Target, a DUF6970 domain-containing protein from Dokdonella sp. (possibly a single domain of it): MKPAMTLATLFAAILAGPSACATNRPMQAEWVAQMIARFEAEPVANPPRRILRYRYRDQFVYYVPPSCCDQPSTLYDAKGKVLCAPDGGLTGRGDGRCTDFREKRSNESLVWSDVRKR

Starting nanobody: QVQLVESGGGSVQAGGSLRLSCAASGQIDDDFVFGWFRQAPGKEREGVAALNRSLGLTYYADSVKGRFTVSLDNAKNTVYLQMNSLKPEDTALYYCAAVVSLGGLSLYEGRFDYWGQGTQVTVSA

This is the structural model for those sequences.
């Protein structure tokens, strides 16, 4: 009905490929999808895996809690590169490179959570 | 493939309720995860609620917890979003979305493959 979604009326460009085809592949979306697919192909973890997105340091970042047993957490930038381990590890304090993460993060969103029973 | 059609939007005063529906048709997968998203004018689209069809499990954004409930009628392949105690901040275009996922829940729009066209909800003060 209304939203031609995309459209894109303001685009008005024939060459702008009217988004009738929404098949974009933003690179950041693809790396997240690949990580989720890998987790789903593995047996459910204990605790179950999940991925959260936050705003932090003027960008969206992706937080993956520790997989098990004194493992560190991982924080990825929007391109899928590791920024730091904000917590976890033997001491629970991560790698020391993002000590303000808990205080400065905002806009939490669930990217994915594994809800299979163990 | 799969088509999603939302309905039930409209105008309501703050404190009121609305129920949105999302009728799914086509090749409906037992392992679908459904999501509701919304986009207010000038803001990015955000996830509101999700439901894993096969496990019957749900997840909600903090901004709507306790006020919104997502549910599914398997016989009609229809997902609902019951919205109670509506606030002006809930005004947005609401979208239904779906993806095949064997064990997941998600409020991340990049996860979802199938999208409806949206239905407008307007909450006046």
């Amino acid at each position: 009905m209304k939203p031609a979604m995309t459209l894109a009326t303001l685009f008005a460009a024939i060459l702008a490929g009217p988004s009738a085809c929404a098949t974009n592949r933003p690179m950041q979306a693809e790396w997240v999808a690949q990580m989720i697919a890998r987790f789903e192909a593995e047996p459910v973890a204990n605790p179950p895996r999940r991925i959260l997105r936050y705003r932090y340091r003027d960008q969206f970042v992706y937080y993956v809690p520790p997989s098990c047993c004194d493992q560190p957490s991982t924080l990825y930038d929007a391109k899928g590169k590791v920024l730091c381990a904000p917590d976890g590890g033997l001491t629970g304090r991560g790698d020391g490179r993002c000590t303000d993460f808990r205080e400065k993060r905002s806009n939490e969103s669930l990217v994915w959570s594994d809800v299979r029973k163990r | 493939q799969v088509q999603l059609v939302e309905s039930g939007g409209g105008s309501v005063q703050a404190g009121g309720s609305l129920r949105l529906s999302c009728a799914a048709s086509g090749q409906i997968d037992d392992d679908f995860v459904f999501g509701w998203f919304r986009q207010a004018p000038g803001k990015e689209r955000e996830g509101v609620a999700a439901l894993n069809r096969s496990l019957g499990l749900t997840y909600y954004a903090d901004s709507v917890k306790g006020r919104f409930t997502v549910s599914l009628d398997n016989a009609k392949n229809t997902v609902y979003l019951q919205m109670n105690s509506l606030k002006p901040e809930d005004t947005a275009l609401y979208y239904c979305a779906a993806v095949v996922s064997l064990g997941g829940l998600s409020l991340y729009e990049g996860r979802f493959d199938y999208w409806g066209q949206g239905t407008q909800v307007t909450v006046s003060a």

The site comprised a target strand (S109 to S113), the following loop (D114 to K117) and a nearby helix bearing I36 and E40. The binder's CDR3 ran along the strand and loop, forming backbone hydrogen bonds, while CDR2 rested against target L110 and V115. Binder S101 and R111 made polar contacts with target E40.

Residues are numbered sequentially along each chain, without an antibody numbering scheme. All structures and outcomes were computed predictions of the interface, and none was tested by experiment.

## Variant 1: Y108N

Y108, in CDR3, lay against target V32 and V111 and formed a backbone hydrogen bond with target L110. With asparagine in its place, the variant came out far behind the starting design in the prediction. No reliable pose was obtained, but the small polar amide probably could not replace the ring's nonpolar packing.

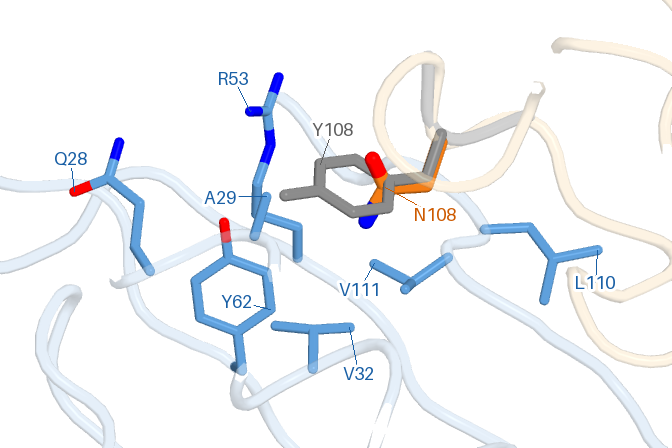
Y108N overlaid on the earlier pose near target V32, L110 and V111, with the old side chain gray, the new one orange and target residues blue. Only one of the repeated predictions is pictured each time, with dashes for its possible hydrogen bonds; the text counts only contacts that most of the models share.

## Variant 2: Y108P

Proline replaced the same tyrosine, which touched the target through both ring and backbone. The prediction put this variant far behind the starting design, with no dependable placement on the target. Proline lacks both an aromatic ring and a backbone NH, so it may have compromised packing and strand pairing together.

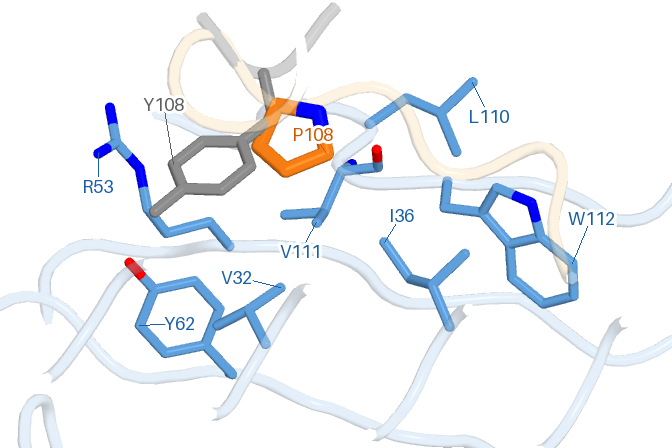
Y108P overlaid on the earlier pose, with target V32, L110, V111 and W112.

## Variant 3: G103K

G103K added a long, positively charged side chain to a CDR3 position whose backbone bonded to that of target V115. It came out behind the starting design, and its pose was uncertain. Repulsion from nearby target R116 was one possible cause, although there were no reliable contacts to confirm it.

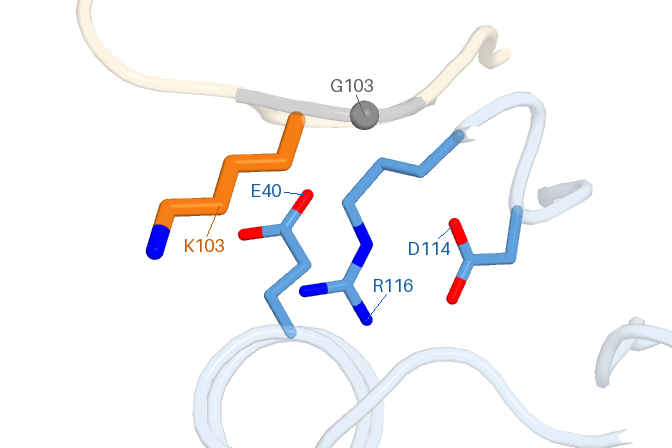
G103K beside target E40, D114 and R116.

## Variant 4: Y108E

Glutamate was substituted for the CDR3 tyrosine that covered target V32 and V111. The result fell far behind the starting design in the prediction and could not be placed with confidence. A charge is costly to bury against valines, but the similar results with asparagine and proline suggested that losing the ring was the common problem.

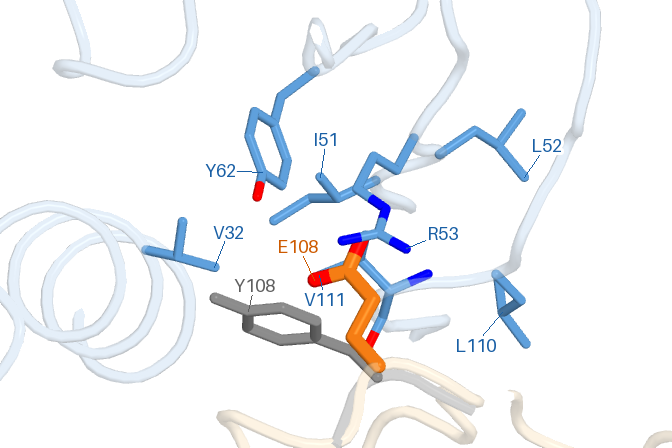
Y108E overlaid on the earlier pose, among target V32, R53, Y62 and V111.

## Variant 5: G103L + L107T

Two CDR3 residues changed together: G103 and L107, whose backbones paired with target V115 and L110, respectively. This combination finished far behind the starting design, and no trustworthy pose emerged. Added bulk at 103 or a smaller, more polar residue at 107 might have disturbed the loop, but their effects could not be separated.

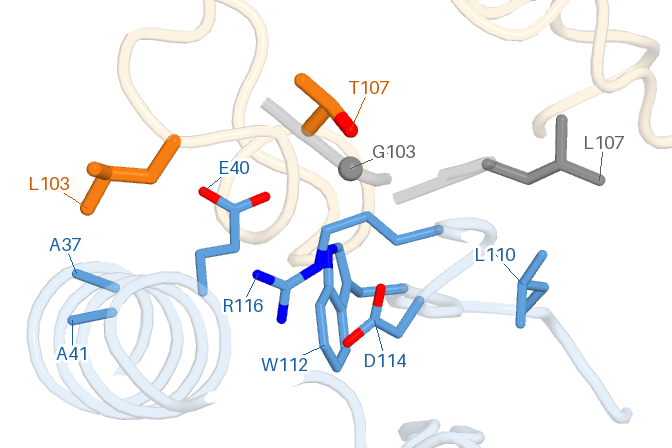
G103L + L107T overlaid on the earlier pose, with target E40, L110, W112 and R116.

## Variant 6: G104F

G104F placed an aromatic ring on a CDR3 glycine that only grazed target E40, W112, S113 and V115. In the prediction, the variant trailed the starting design by a wide margin and had no well-defined pose. Glycine's light contacts may have concealed a tight fit, in which a large side chain would push the paired backbones apart.

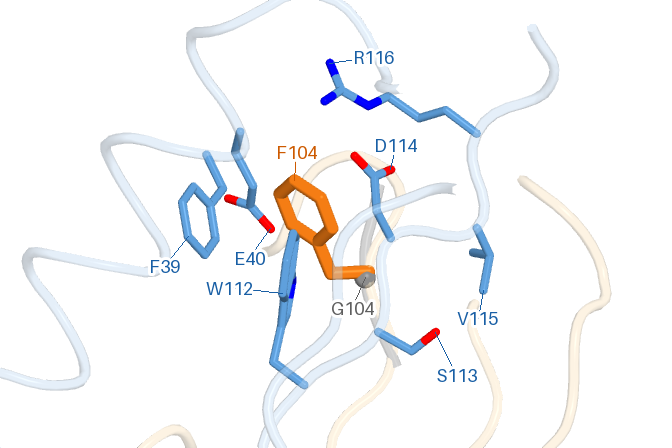
G104F overlaid on the earlier pose, near target E40, W112, S113 and V115.

## Variant 7: L57I

In CDR2, L57 rested on target V115 and was exchanged for its isomer, isoleucine. The variant came out ahead in the prediction and became the current lead. I57 touched the same valine, so the contacts did not explain the gain, though branching closer to the backbone may have improved the fit.

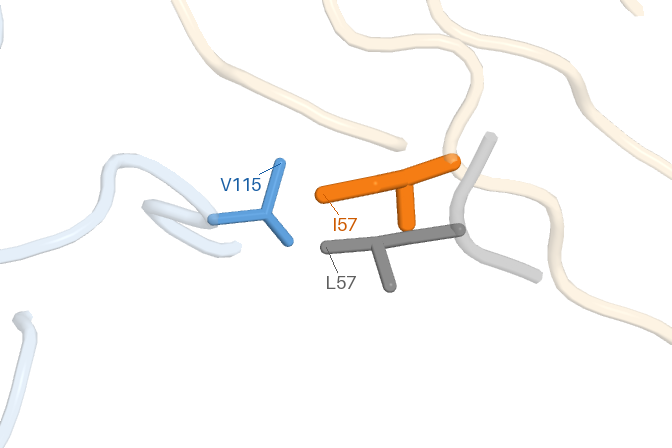
L57I next to target V115.

## Variant 8: L102K + L105I

Both mutations lay in CDR3. The backbone of L102 had bonded to target E40, while L105 had paired with the backbone of target S113 and leaned on V115. The prediction placed the variant ahead of the current lead, and both mutations were carried forward with L57I.

I105 retained the leucine's contacts, K102 only brushed target E40 and R116, and binder D113 gained a backbone hydrogen bond to target R25. A β-branched residue may have favored the extended backbone at 105, and lysine may have suited a lightly contacting position better than leucine. Neither mutation was tested alone.

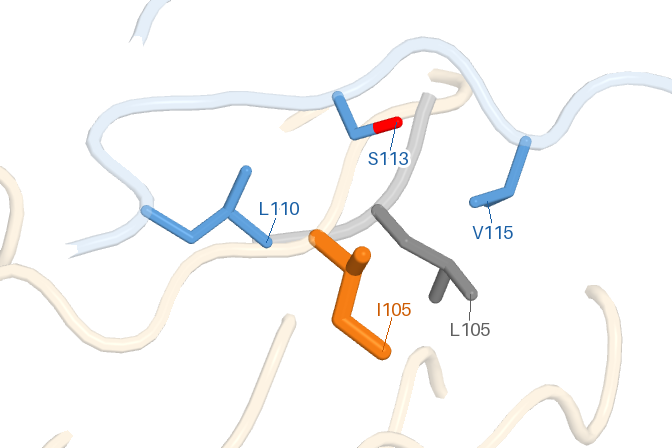
L105I with target L110, S113 and V115.

## Variant 9: G103S + F112W

Serine replaced G103, the backbone partner of target V115, and tryptophan replaced F112, a CDR3 residue in marginal contact with target R25. Together they came out behind the current lead.

S103 kept the backbone bond, added a hydrogen bond to target E40 and lay against target R116, while the new tryptophan still scarcely reached R25. Binder Y108 gained contact with target Q28. However, binder S101 and R111 lost their hydrogen bond and salt bridge to E40, binder D113 lost its bond to R25, and binder D62 approached the like-charged target E108. These costs apparently outweighed the gains, though they could not be assigned to either mutation.

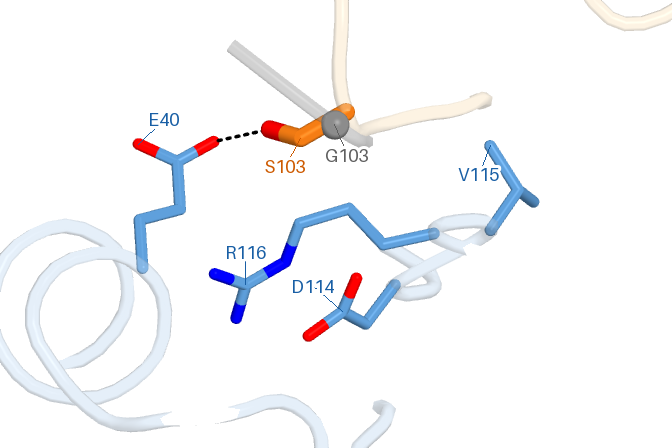
G103S among target E40, V115 and R116.

## Variant 10: I57E

I57E put a negative charge on the CDR2 position that sat against target V115. The variant moved ahead in the prediction and replaced the current lead.

E57 preserved the V115 contact and formed a salt bridge with target K117. Glutamate probably suited this spot because its methylene groups could cover the valine while its carboxylate reached the lysine. Elsewhere, binder Y108 gained contact with target P26, and binder F112 took over from D113 in making a backbone hydrogen bond to target R25.

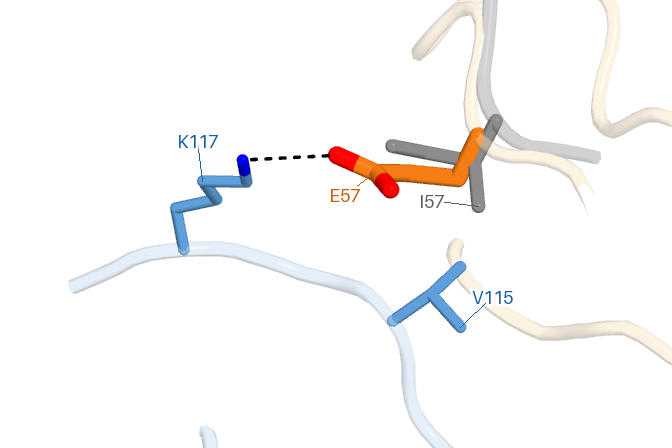
I57E with target V115 and K117.

## Variant 11: Y59P + E109R

This pair altered Y59 in CDR2, which lay on target L110, and E109 in CDR3, which lay on target P26. The prediction left it behind the current lead.

P59 hardly reached L110, and R109 found no stable partner. Binder Y108 also lost contact with P26, and the backbone bonds from binder G110 and F112 to target Q28 and R25 disappeared. Either reduced packing on L110 or loosening along the target's R25 to Q28 loop could have caused the decline.

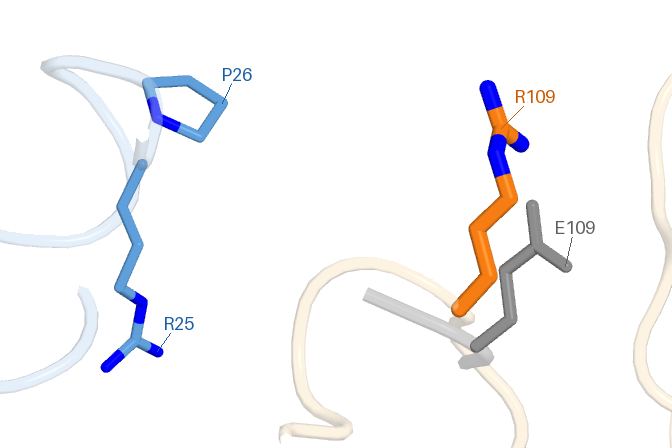
E109R near target R25 and P26.

## Variant 12: Y59F

Y59F removed the hydroxyl from the CDR2 ring that contacted target L110. The variant came out about level with the current lead and was not retained. F59 packed against the same leucine, suggesting that the ring supplied the contact and the hydroxyl added little.

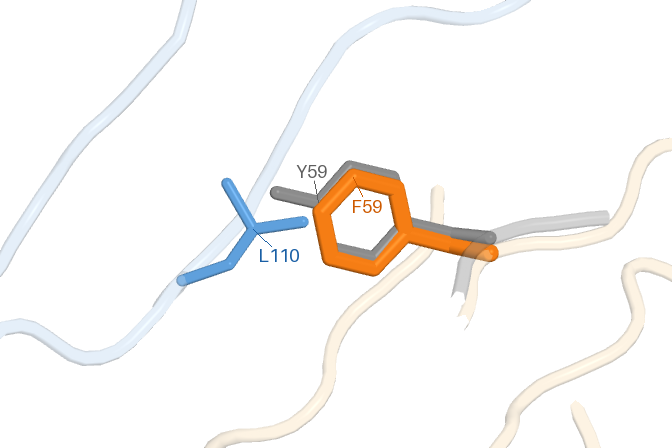
Y59F beside target L110.

## Variant 13: I105V

I105, the CDR3 residue that paired with target S113 and touched V115, was shortened to valine. The prediction was essentially unchanged, and the current lead kept isoleucine. V105 made both contacts, and binder G103 gained a backbone hydrogen bond to target E40. The smaller β-branched side chain thus appeared sufficient.

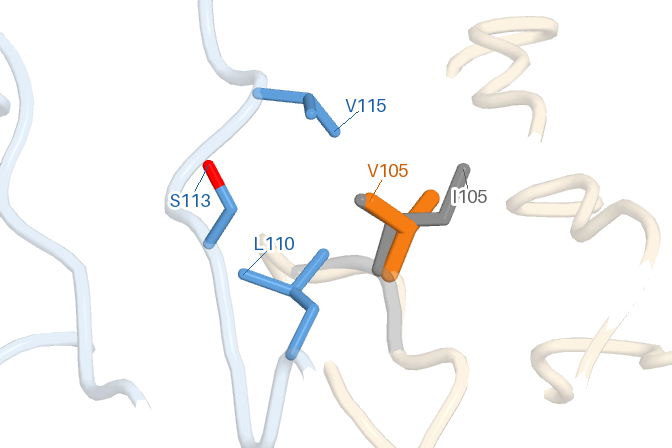
I105V with target L110, S113 and V115.

## Variant 14: G110Y

Tyrosine was introduced at G110 in CDR3, whose backbone had bonded to that of target Q28. This variant roughly tied with the current lead, which stayed in place.

Y110 exchanged that bond for packing against target N24, R25, P26 and A29. Binder Y108 moved from target P26 and R53 to V32 and Y62, hydrogen-bonding to the latter, and binder S106 lost its bond to the backbone of target L110. The gains and losses seemed to cancel.

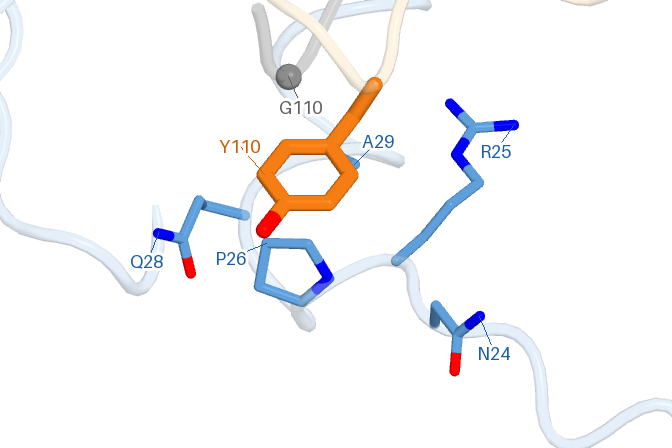
G110Y alongside target N24, R25, P26, Q28 and A29.

## Variant 15: G103Y

G103Y added an aromatic side chain to the CDR3 glycine paired with target V115. It came out neither ahead nor behind in the prediction and was not carried forward.

Y103 kept the backbone bond and lay against target E40 and R116, while binder N52 gained contact with V115. The position could therefore hold a large residue, at least in this background, making size alone an unlikely explanation for the earlier results at 103.

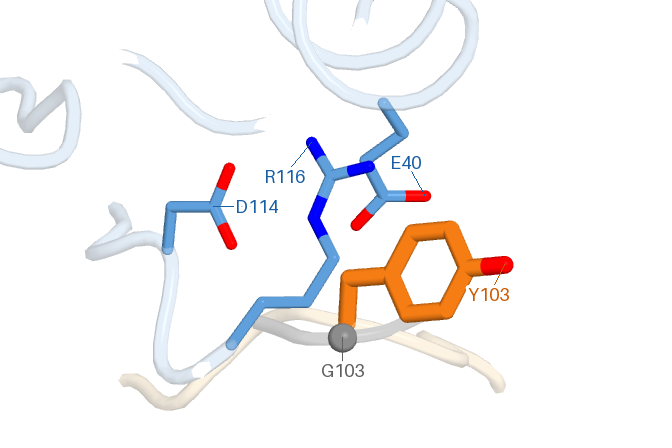
G103Y near target E40, D114 and R116.

## Variant 16: G104L + I105M

Adjacent CDR3 residues were replaced: G104, in light contact with target E40, W112, S113 and V115, and I105, which bonded to S113 and rested on V115. The variant dropped far behind the current lead in the prediction and yielded no credible pose. Crowding at 104 would be consistent with G104F, although a contribution from the flexible methionine could not be excluded.

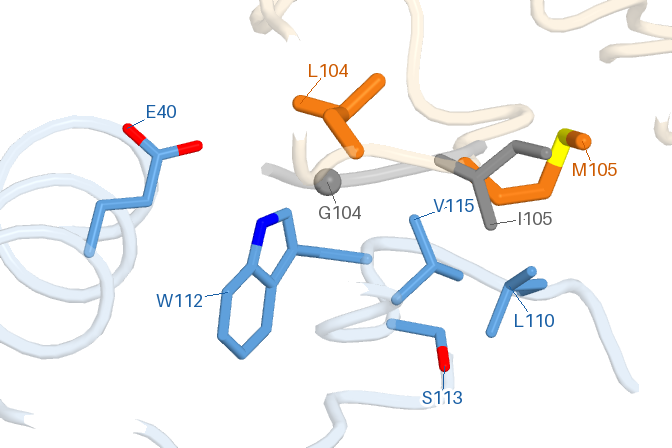
G104L + I105M with target E40, W112, S113 and V115.

## Variant 17: F112A

F112A removed the ring from a CDR3 residue that bonded to target R25 through its backbone. The prediction put the variant far behind the current lead.

The pose shifted, and A112 had no persistent target contact. Binder E57 lost its salt bridge with target K117, and framework residue W115 lost its packing on target R25. Because alanine can form the same backbone bond, the ring probably mattered by supporting the shape of CDR3.

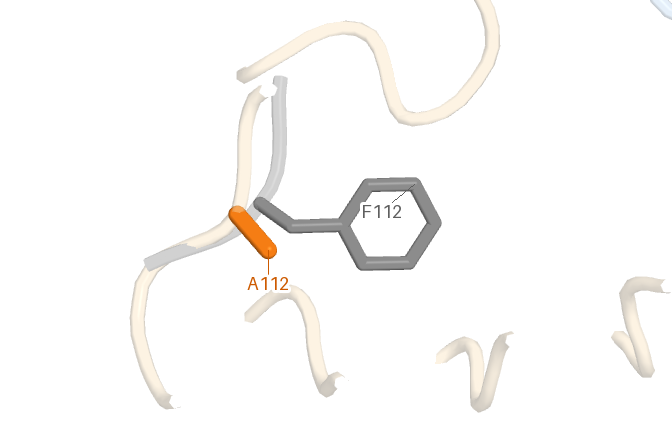
F112A, with the earlier binder overlaid on the new pose and no target residue near enough to be drawn.

## The resulting design

The best design was variant 10, which carried L57E + L102K + L105I relative to the starting nanobody. It came out far ahead of the start in the prediction, with a confidently modelled interface.

Final sequence: QVQLVESGGGSVQAGGSLRLSCAASGQIDDDFVFGWFRQAPGKEREGVAALNRSLGETYYADSVKGRFTVSLDNAKNTVYLQMNSLKPEDTALYYCAAVVSKGGISLYEGRFDYWGQGTQVTVSA

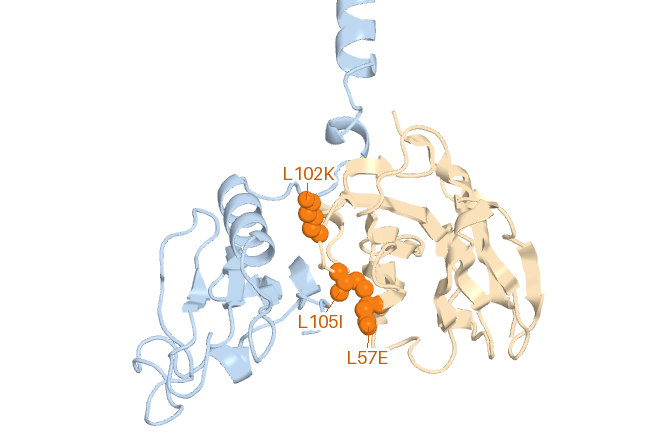
The whole final complex, with the target pale blue, the binder pale orange and the side chains of L57E + L102K + L105I as orange spheres.

The predictions favored a binder whose CDR3 paired with the target backbone, through G103 to target V115, I105 to S113, and L107 and Y108 to L110. Along this stretch they favored glycine at 104, isoleucine or valine at 105, and tyrosine at 108. On one flank, binder S101, K102 and R111 met the target helix at E40 and I36. Binder E109, G110, F112 and W115 engaged the target's R25 to Q28 loop, with the ring at 112 probably serving as internal support. In CDR2, the preferred residues were glutamate at 57, reaching both target V115 and K117, and either tyrosine or phenylalanine at 59, over target L110.

Tyrosine at binder position 103 or 110 added contacts without a predicted benefit. The predictions argued against replacing the ring at 108 with a polar residue or proline, adding bulk at 104, placing lysine at 103, or trimming 112 to alanine.